# Changing an antibody Fv against a Hymenobacteraceae toxin

The target is a toxin from Hymenobacteraceae, or possibly one domain of it: MPTLKEVEAFLEALHLKLAFQEVHFIYRPEYISAYAELYTWGYPPNELTKIIKELTPENYSEGPIEDTQNIPSKGQLWIFGKKIGPKYKTNSKKKVEYYIKVQIGYENDKIICISFHPSKFAMKYPNLV

The starting Fv, with heavy (HC) and light (LC) chains each numbered sequentially: VH: QVQLQQSGPEVVKPGASVKMSCKASGYTFTDYAMHWVRQKPGQGLDWIGYINPEDGNTDYDEKFKGKATLTSDTSTSTAYMELSSLRSEDTAVYYCARVLEEGGAWGNFDYWGQGTLVTVSS VL: DIVMTQSPDSLAVSLGERVTMNCKSSQSLNQELLLFKLFAWYQQKPGQSPKLLIYWGSKRASGVPDRFSGSGSGTDFTLTISSVQAEDVAVYYCQQFFDTITFGGGTKLEIK

The predicted pose of the binder on its target:
């Protein structure tokens, strides 16, 4: 379990790098409909980038976790949660808890959003006061 | 049943402004953004922009910034569009439109007004 | 901006014939599955407002007959009418909202 300062340090690094690059979103086939829904709510990739830029330690949920897809690891996976609802259909008031998994690559400092989809489970927020 | 009733046709001179209305019924007006679409004579459809009646937020396609101004009045469930500095190429039918209900996507306009013809004649 | 190019500009067919019309997006192929979900077709009969026909890739809007179907491959999208009826005389517009909201130039369907 990372300390609050470690979560803050990751977010500071993430936000600093977002000043110089776009987020690379991974469009996995099983989640294409979720990304399409976010588009319909007014969240194309540049708006999703703003959501990622606005994450705070209160949004932290899980990680860091080693990226086991590669040997050696490409970077650590950090998981955040945030409730998101339609921008253009505001009085629907239905906000959905989103699972947001991000990585800063060890070798290239690329910001990769591996997951951005509705959470399957109630998420834990260790730093929520 | 959702209905969008638009104001009648307008004939105006170049340089004038026009303000048209779209009165909504059959749903909670503040629950959905109101979109506007232009159709020039014999031509296709151009998205103009939207207004969120709850908070007054708007966004416009780039070519309509400074041309179109969207407002609404929640007490009468009416959206308005004002077109300024009119020129002959602004002659068109202007539609208001609302998206499909829950389960539909933003941009899927299933509810349309009957259109307001604006004629700019010199 | 994503440019939507419809073809042909017009068609004239006999009653009962199968009609196919195309819409092509300028968007990159690496996002084609997402683009298909954010794609729609509209019908506009003479003197009427547009009517939503196909959305969410290939879903028919309420009250749209089974003879209408939508499909896509890559950046190419197709509207098919399996057996044209007299009431199908209209202009058909494709629409995308992947980037902003843009419509194709339309395909006019006429009966011979």
């Amino acid at each position: 379990m990372p300390t609050l300062k470690e979560v803050e340090a990751f977010l500071e690094a993430l936000h600093l790098k977002l000043a110089f690059q776009e987020v690379h979103f991974i469009y996995r086939p099983e989640y294409i409909s979720a990304y399409a829904e976010l588009y319909t709510w007014g969240y194309p990739p540049n708006e999703l980038t703003k959501i990622i830029k606005e994450l705070t330690p209160e949004n932290y949920s899980e990680g860091p976790i080693e990226d086991t897809q590669n040997i050696p690891s490409k970077g650590q996976l950090w998981i955040f949660g945030k409730k998101i609802g339609p921008k253009y259909k505001t009085n629907s008031k239905k906000k959905v808890e989103y699972y947001i998994k991000v990585q800063i690559g060890y070798e290239n400092d690329k910001i990769i959003c591996i997951s951005f989809h509705p959470s399957k489970f109630a998420m834990k927020y260790p730093n929520l006061v | 049943q959702v209905q969008l009733q638009q104001s009648g046709p307008e004939v105006v001179k170049p340089g004038a402004s026009v303000k048209m209305s779209c009165k909504a019924s059959g749903y909670t007006f503040t629950d959905y953004a109101m979109h506007w679409v232009r159709q020039k004579p014999g031509q296709g459809l151009d998205w103009i922009g939207y207004i969120n009646p709850e908070d007054g937020n708007t966004d416009y396609d780039e070519k309509f910034k400074g041309k179109a101004t969207l407002t609404s009045d929640t007490s009468t469930s009416t959206a308005y569009m004002e077109l300024s500095s009119l020129r002959s190429e602004d002659t068109a039918v202007y539609y208001c439109a609302r998206v499909l209900e829950e389960g539909g996507a933003w941009g899927n306009f299933d509810y349309w007004g009957q259109g307001t013809l604006v004629t700019v004649s010199s | 901006d994503i440019v939507m190019t419809q073809s042909p500009d017009s068609l004239a067919v006999s009653l009962g014939e199968r009609v196919t019309m195309n819409c092509k997006s300028s968007q990159s192929l690496n996002q084609e599955l997402l683009l298909f979900k954010l794609f729609a077709w509209y019908q506009q009969k003479p003197g009427q407002s547009p009517k939503l026909l196909i959305y969410w890739g290939s879903k028919r809007a309420s009250g749209v007959p089974d003879r209408f179907s939508g499909s896509g491959s890559g950046t190419d999208f197709t509207l098919t009418i399996s057996s044209v009826q007299a009431e199908d005389v209209a202009v058909y517009y494709c629409q995308q909202f992947f980037d902003t909201i843009t419509f194709g130039g339309g395909t006019k369907l006429e009966i011979k």

All structures and effects on binding here are computed, and none is measured.

## Round 1: HC E102H and LC L33F

HC E102, in CDR-H3, grazes target K89, while LC L33, in CDR-L1, rests against target I32. The predicted consequence for complex formation is a loss, so the starting design remains the current lead. The variant cannot be placed reliably on the target, and either change could be responsible.

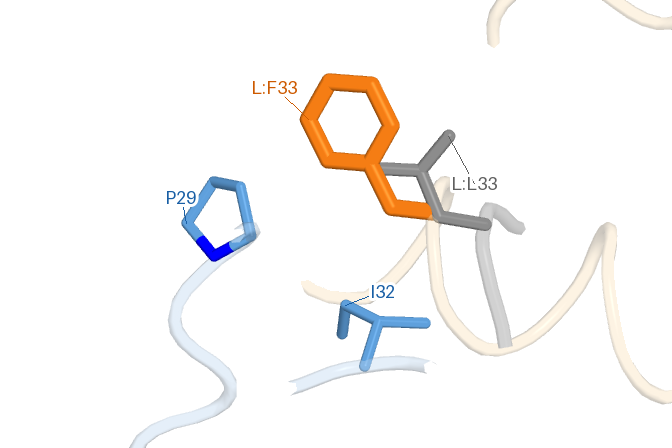
LC L33F beside target P29 and I32, with the old side chain gray, the new one orange and target residues blue. The close-ups each come from a single predicted structure, whose polar contacts are dashed; only those that persist from model to model count as bonds in the text.

## Round 2: HC Y50F and HC N52K

In CDR-H2, HC Y50 brushes target Y88, and HC N52 has no consistent partner. From what the model says, the pair likely diminishes binding greatly. No dependable pose emerges. Adding positive charge near a lysine-rich target loop may be costly, but so may removing the tyrosine hydroxyl.

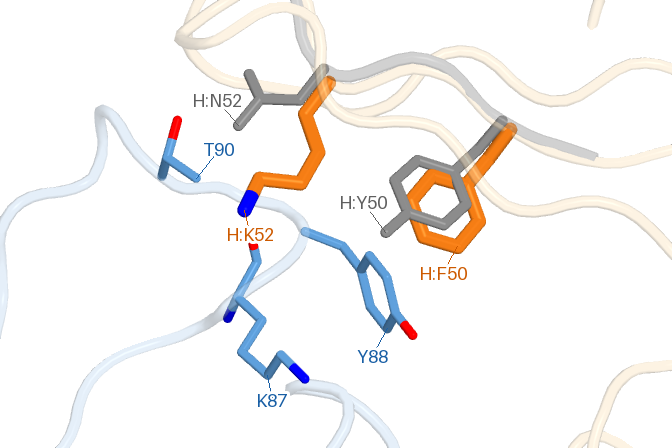
HC Y50F and N52K, overlaid on the earlier pose near target K87, Y88 and T90.

## Round 3: LC L34Y

LC L34, in CDR-L1, nestles among target Y27, I32, Y35, A36 and Y39, a hydrophobic, mostly helical patch. The variant looks like a worse predicted binder than the current lead. Its placement is uncertain, but tyrosine may be too bulky for the space leucine fills.

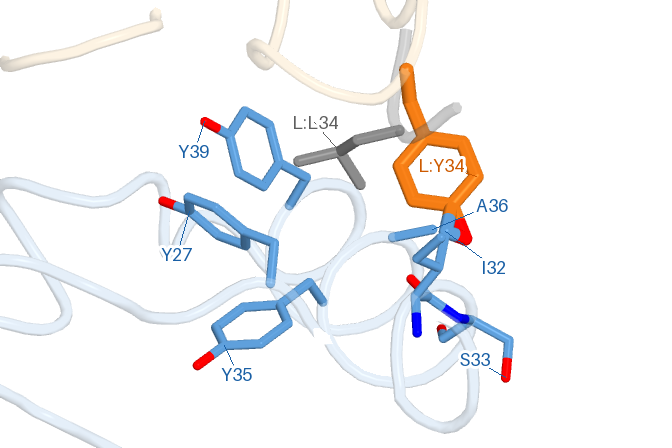
LC L34Y among target Y27, I32, Y35, A36 and Y39.

## Round 4: LC L34G

Glycine removes the side chain that sits in that same patch. The computed consequence for binding is a large loss. No trustworthy pose results; lost hydrophobic packing and a more flexible loop are both plausible causes.

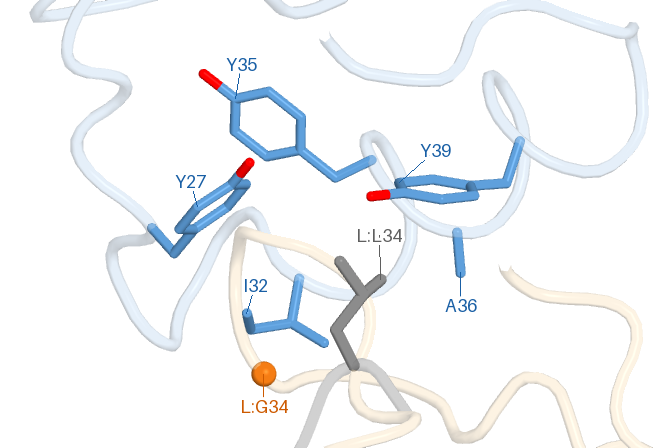
LC L34G, overlaid on the earlier pose near target Y27, I32, Y35, A36 and Y39.

## Round 5: HC E54L and LC K37I

HC E54, in CDR-H2, hydrogen-bonds to target T90, and LC K37, in CDR-L1, lies against target A36. The model suggests that these changes weaken binding. The new contacts are unresolved. Leucine's side chain cannot keep the hydrogen bond, though the LC change may also contribute.

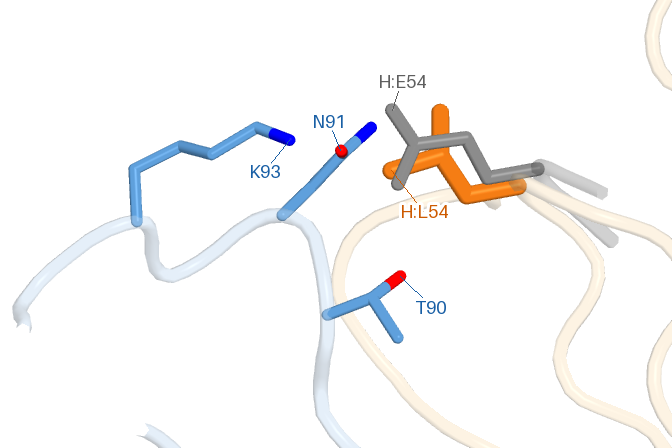
HC E54L, overlaid on the earlier pose near target T90, N91 and K93.

## Round 6: HC D55F and HC E102Y

HC D55, in CDR-H2, makes no lasting contact, and HC E102 only skims target K89. This variant looks like a better predicted binder and becomes the current lead.

HC F55 lies along target Y88, K89 and T90. HC Y102 meets target P86, K89, K93 and K94, hydrogen-bonds to the backbone of K93, and uses its own backbone to bond with target W41. The pose shifts, and HC D31 and E54 form salt bridges with target K89. Aromatic rings probably suit this loop because proline and the long carbon stems of lysines offer nonpolar surface, although this round cannot divide the credit.

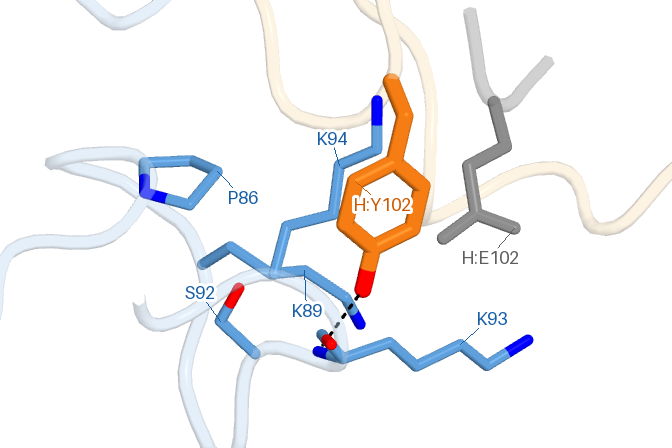
HC E102Y beside target P86, K89, K93 and K94.

## Round 7: HC W106V

HC W106, in CDR-H3, makes only glancing contact with target Y39 and T40. The predicted effect on binding is a gain, and the change joins the current lead. Valine touches those residues just as lightly, but neighboring HC A105 now meets target Y88. Shedding bulk may let the loop settle closer.

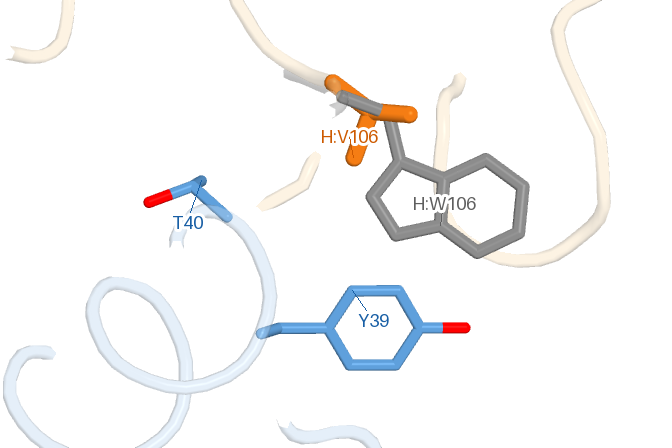
HC W106V beside target Y39 and T40.

## Round 8: HC V106I and LC L34P

HC V106 brushes target Y39 and T40, while LC L34 still fills the hydrophobic patch. According to the model, binding likely falls sharply. HC I106 makes the same light contacts, but LC P34 keeps only target Y27 and I32. LC L33 loses target P29 and I32, LC W56 trades target T40 for S33, and LC E32 gains a backbone hydrogen bond to target Y27. Proline distorting CDR-L1 seems the likelier cause, though it is not tested alone.

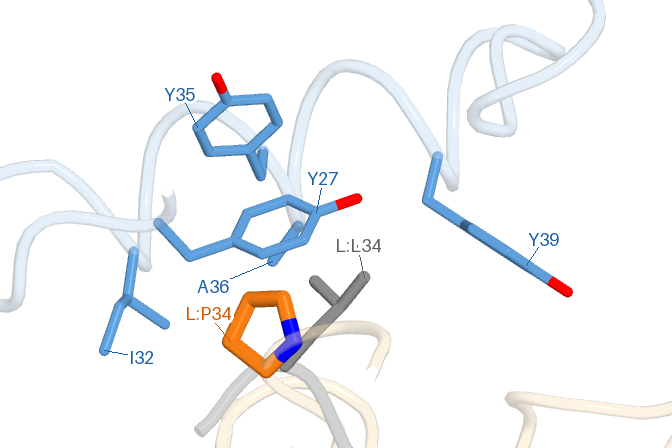
LC L34P among target Y27, I32, Y35, A36 and Y39.

## Round 9: HC N57D and HC Y102E

HC N57, in CDR-H2, leans on target Y88, and HC Y102 lies against target P86, K89, K93 and K94. The variant looks like a far worse predicted binder than the current lead. It has no reliable pose. Acids might seem natural partners for lysines, but lost ring packing may outweigh any attraction.

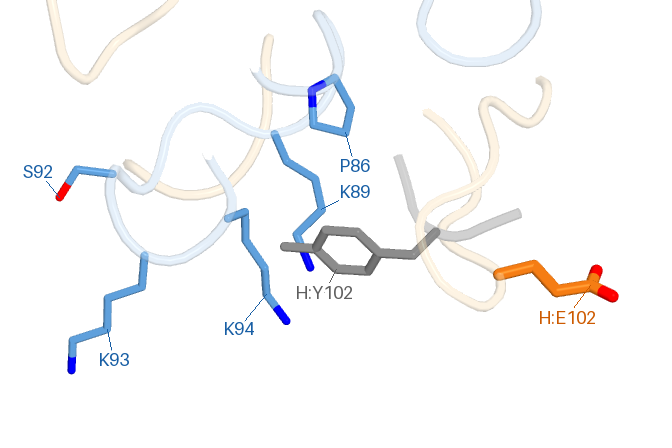
HC Y102E beside target P86, K89, K93 and K94.

## Round 10: HC G103L and LC L33D

HC G103, in CDR-H3, just reaches target W41 and P86, while LC L33 covers target P29 and I32. The modelled consequence for binding is a loss. HC L103 gains packing against target P86, K89 and K94, whereas LC D33 retains only target I32. Placing a charge on nonpolar surface may hurt, as may giving up glycine.

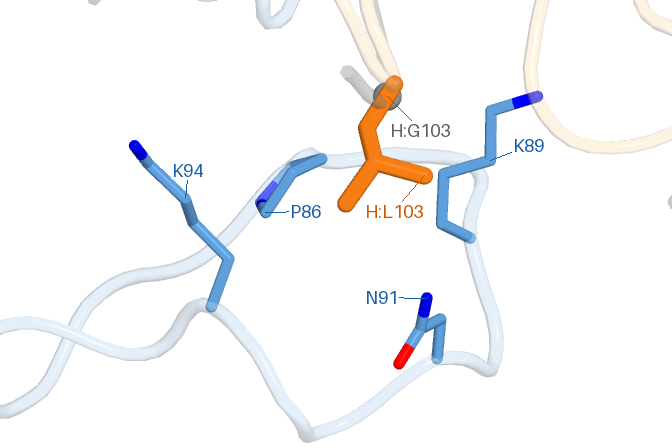
HC G103L beside target P86, K89, N91 and K94.

## Round 11: HC G103N

The same glycine, at the edge of target W41 and P86, now changes alone. From what the model says, asparagine likely weakens binding severely. There is no dependable pose to explain why. The loop may need glycine's small size or backbone freedom, which would also fit the previous round.

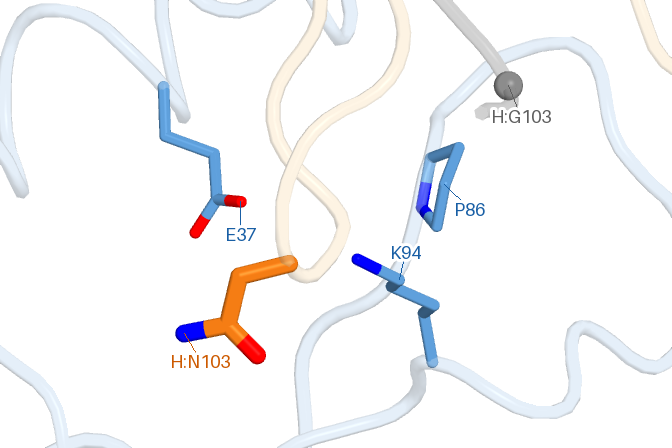
HC G103N, overlaid on the earlier pose near target E37, P86 and K94.

## Round 12: HC N52L

HC N52 now rests against target Y88. The variant looks like neither a better nor a worse predicted binder, so the current lead stays. Leucine keeps that contact, and HC V106 gains packing with target Y39. However, HC F55 and N57 leave target Y88, and HC E54 loses its bond to the backbone of target T90. These shifts may cancel out.

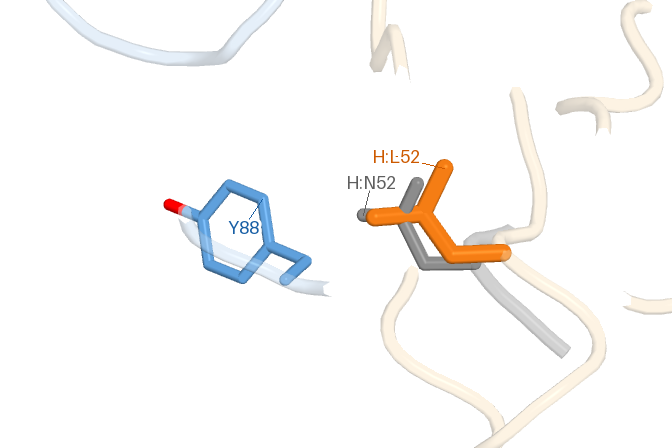
HC N52L beside target Y88.

## Round 13: LC L34K

Lysine replaces the leucine lodged among target Y27, I32, Y35, A36 and Y39. The predicted consequence for complex formation is a large loss. LC K34 finds no stable partner, and LC L33 lets go of target P29 and I32. Burying a charge here is probably so costly that this stretch of loop withdraws.

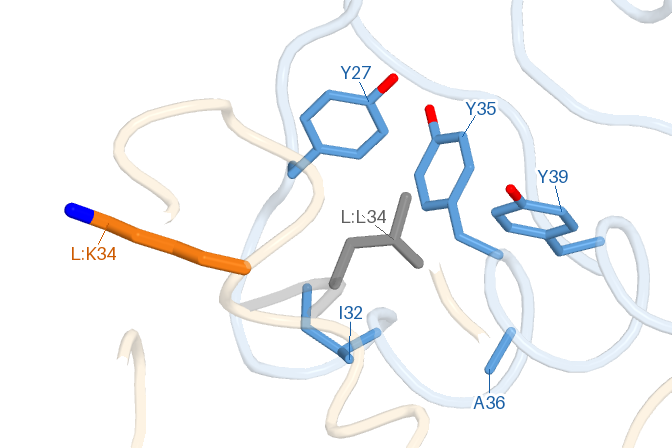
LC L34K with target Y27, I32, Y35, A36 and Y39.

## Round 14: HC Y102E

HC Y102, set against target P86, K89, K93 and K94, now reverts to glutamate alone. The model indicates much weaker binding. Although the variant's pose is uncertain, this isolates the tyrosine's importance: even with HC F55 present, an acid cannot replace the ring.

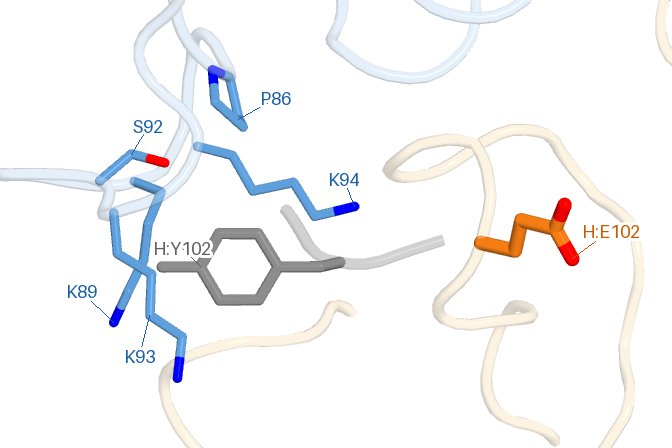
HC Y102E, overlaid on the earlier pose near target P86, K89, K93 and K94.

## Round 15: HC E54D and HC A105V

HC E54 forms a salt bridge with target K89 and hydrogen bonds with target T90. HC A105, in CDR-H3, touches target Y88 and bonds backbone to backbone with target T40. The variant looks like a better predicted binder and becomes the current lead. The contacts are unchanged and do not explain the gain; a shorter acid might move less, or valine might fit more snugly.

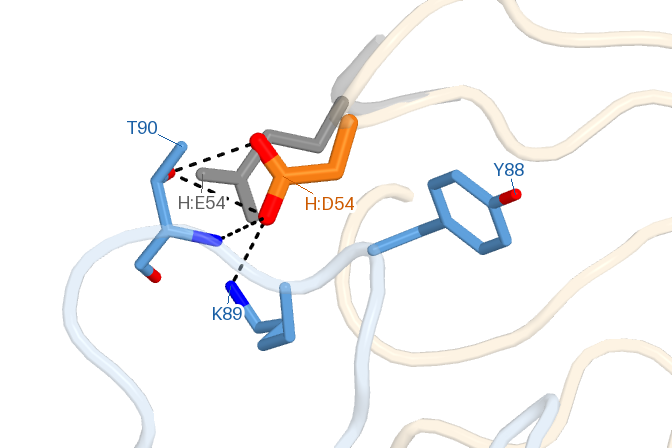
HC E54D beside target Y88, K89 and T90.

## Round 16: LC L29S and LC F97I

LC L29, in CDR-L1, has no regular target partner, and LC F97, in CDR-L3, sits against target T40. Predicted binding is about the same, so neither change is kept. LC S29 remains unengaged, and LC I97 only grazes target Y39 and T40. New packing between HC V106 and target T40 may compensate.

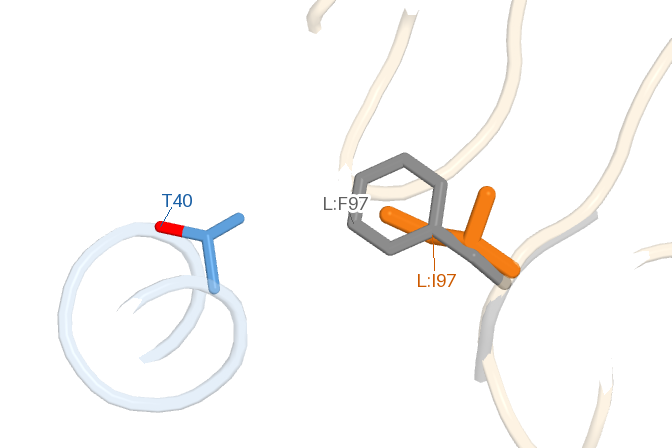
LC F97I beside target T40.

## What this target wants

The best design carries HC E54D, D55F, E102Y, A105V and W106V, with the LC unchanged. It has a confidently modelled interface and is predicted to bind far better than the start.

Its sequence: VH: QVQLQQSGPEVVKPGASVKMSCKASGYTFTDYAMHWVRQKPGQGLDWIGYINPDFGNTDYDEKFKGKATLTSDTSTSTAYMELSSLRSEDTAVYYCARVLEYGGVVGNFDYWGQGTLVTVSS VL: DIVMTQSPDSLAVSLGERVTMNCKSSQSLNQELLLFKLFAWYQQKPGQSPKLLIYWGSKRASGVPDRFSGSGSGTDFTLTISSVQAEDVAVYYCQQFFDTITFGGGTKLEIK

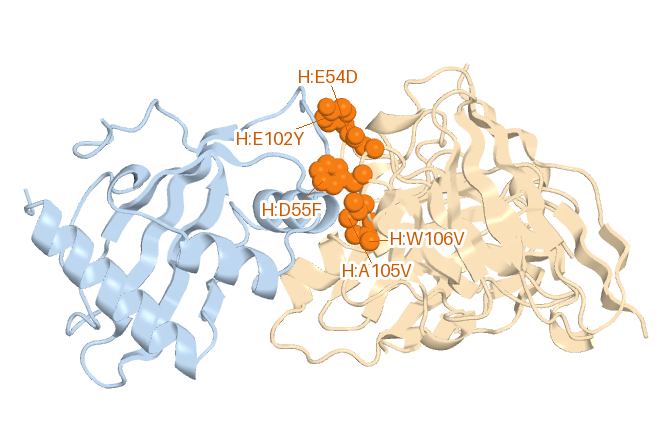
The final complex, with the target pale blue, the binder pale orange and side chains that differ from the start as orange spheres.

Against the target loop from P86 to K94, the predictions favor aromatic packing alongside well-placed acids. Tyrosine at HC 102 has the clearest support. HC F55 adds a ring, and HC D31 and D54 pair with target K89, though their separate contributions are untested. Elsewhere in CDR-H3, the predictions favor glycine at HC 103 and valine over tryptophan at HC 106, while HC V105 spans target T40 and Y88.

Against the target helix, they favor leucine at LC 34, supported by hydrophobic LC L33, L38, W56 and F98. HC 52 and LC 97 appear more tolerant, accommodating leucine and isoleucine respectively. The changes to avoid, by these predictions, are glutamate at HC 102, asparagine at HC 103, and tyrosine, glycine, lysine or probably proline at LC 34.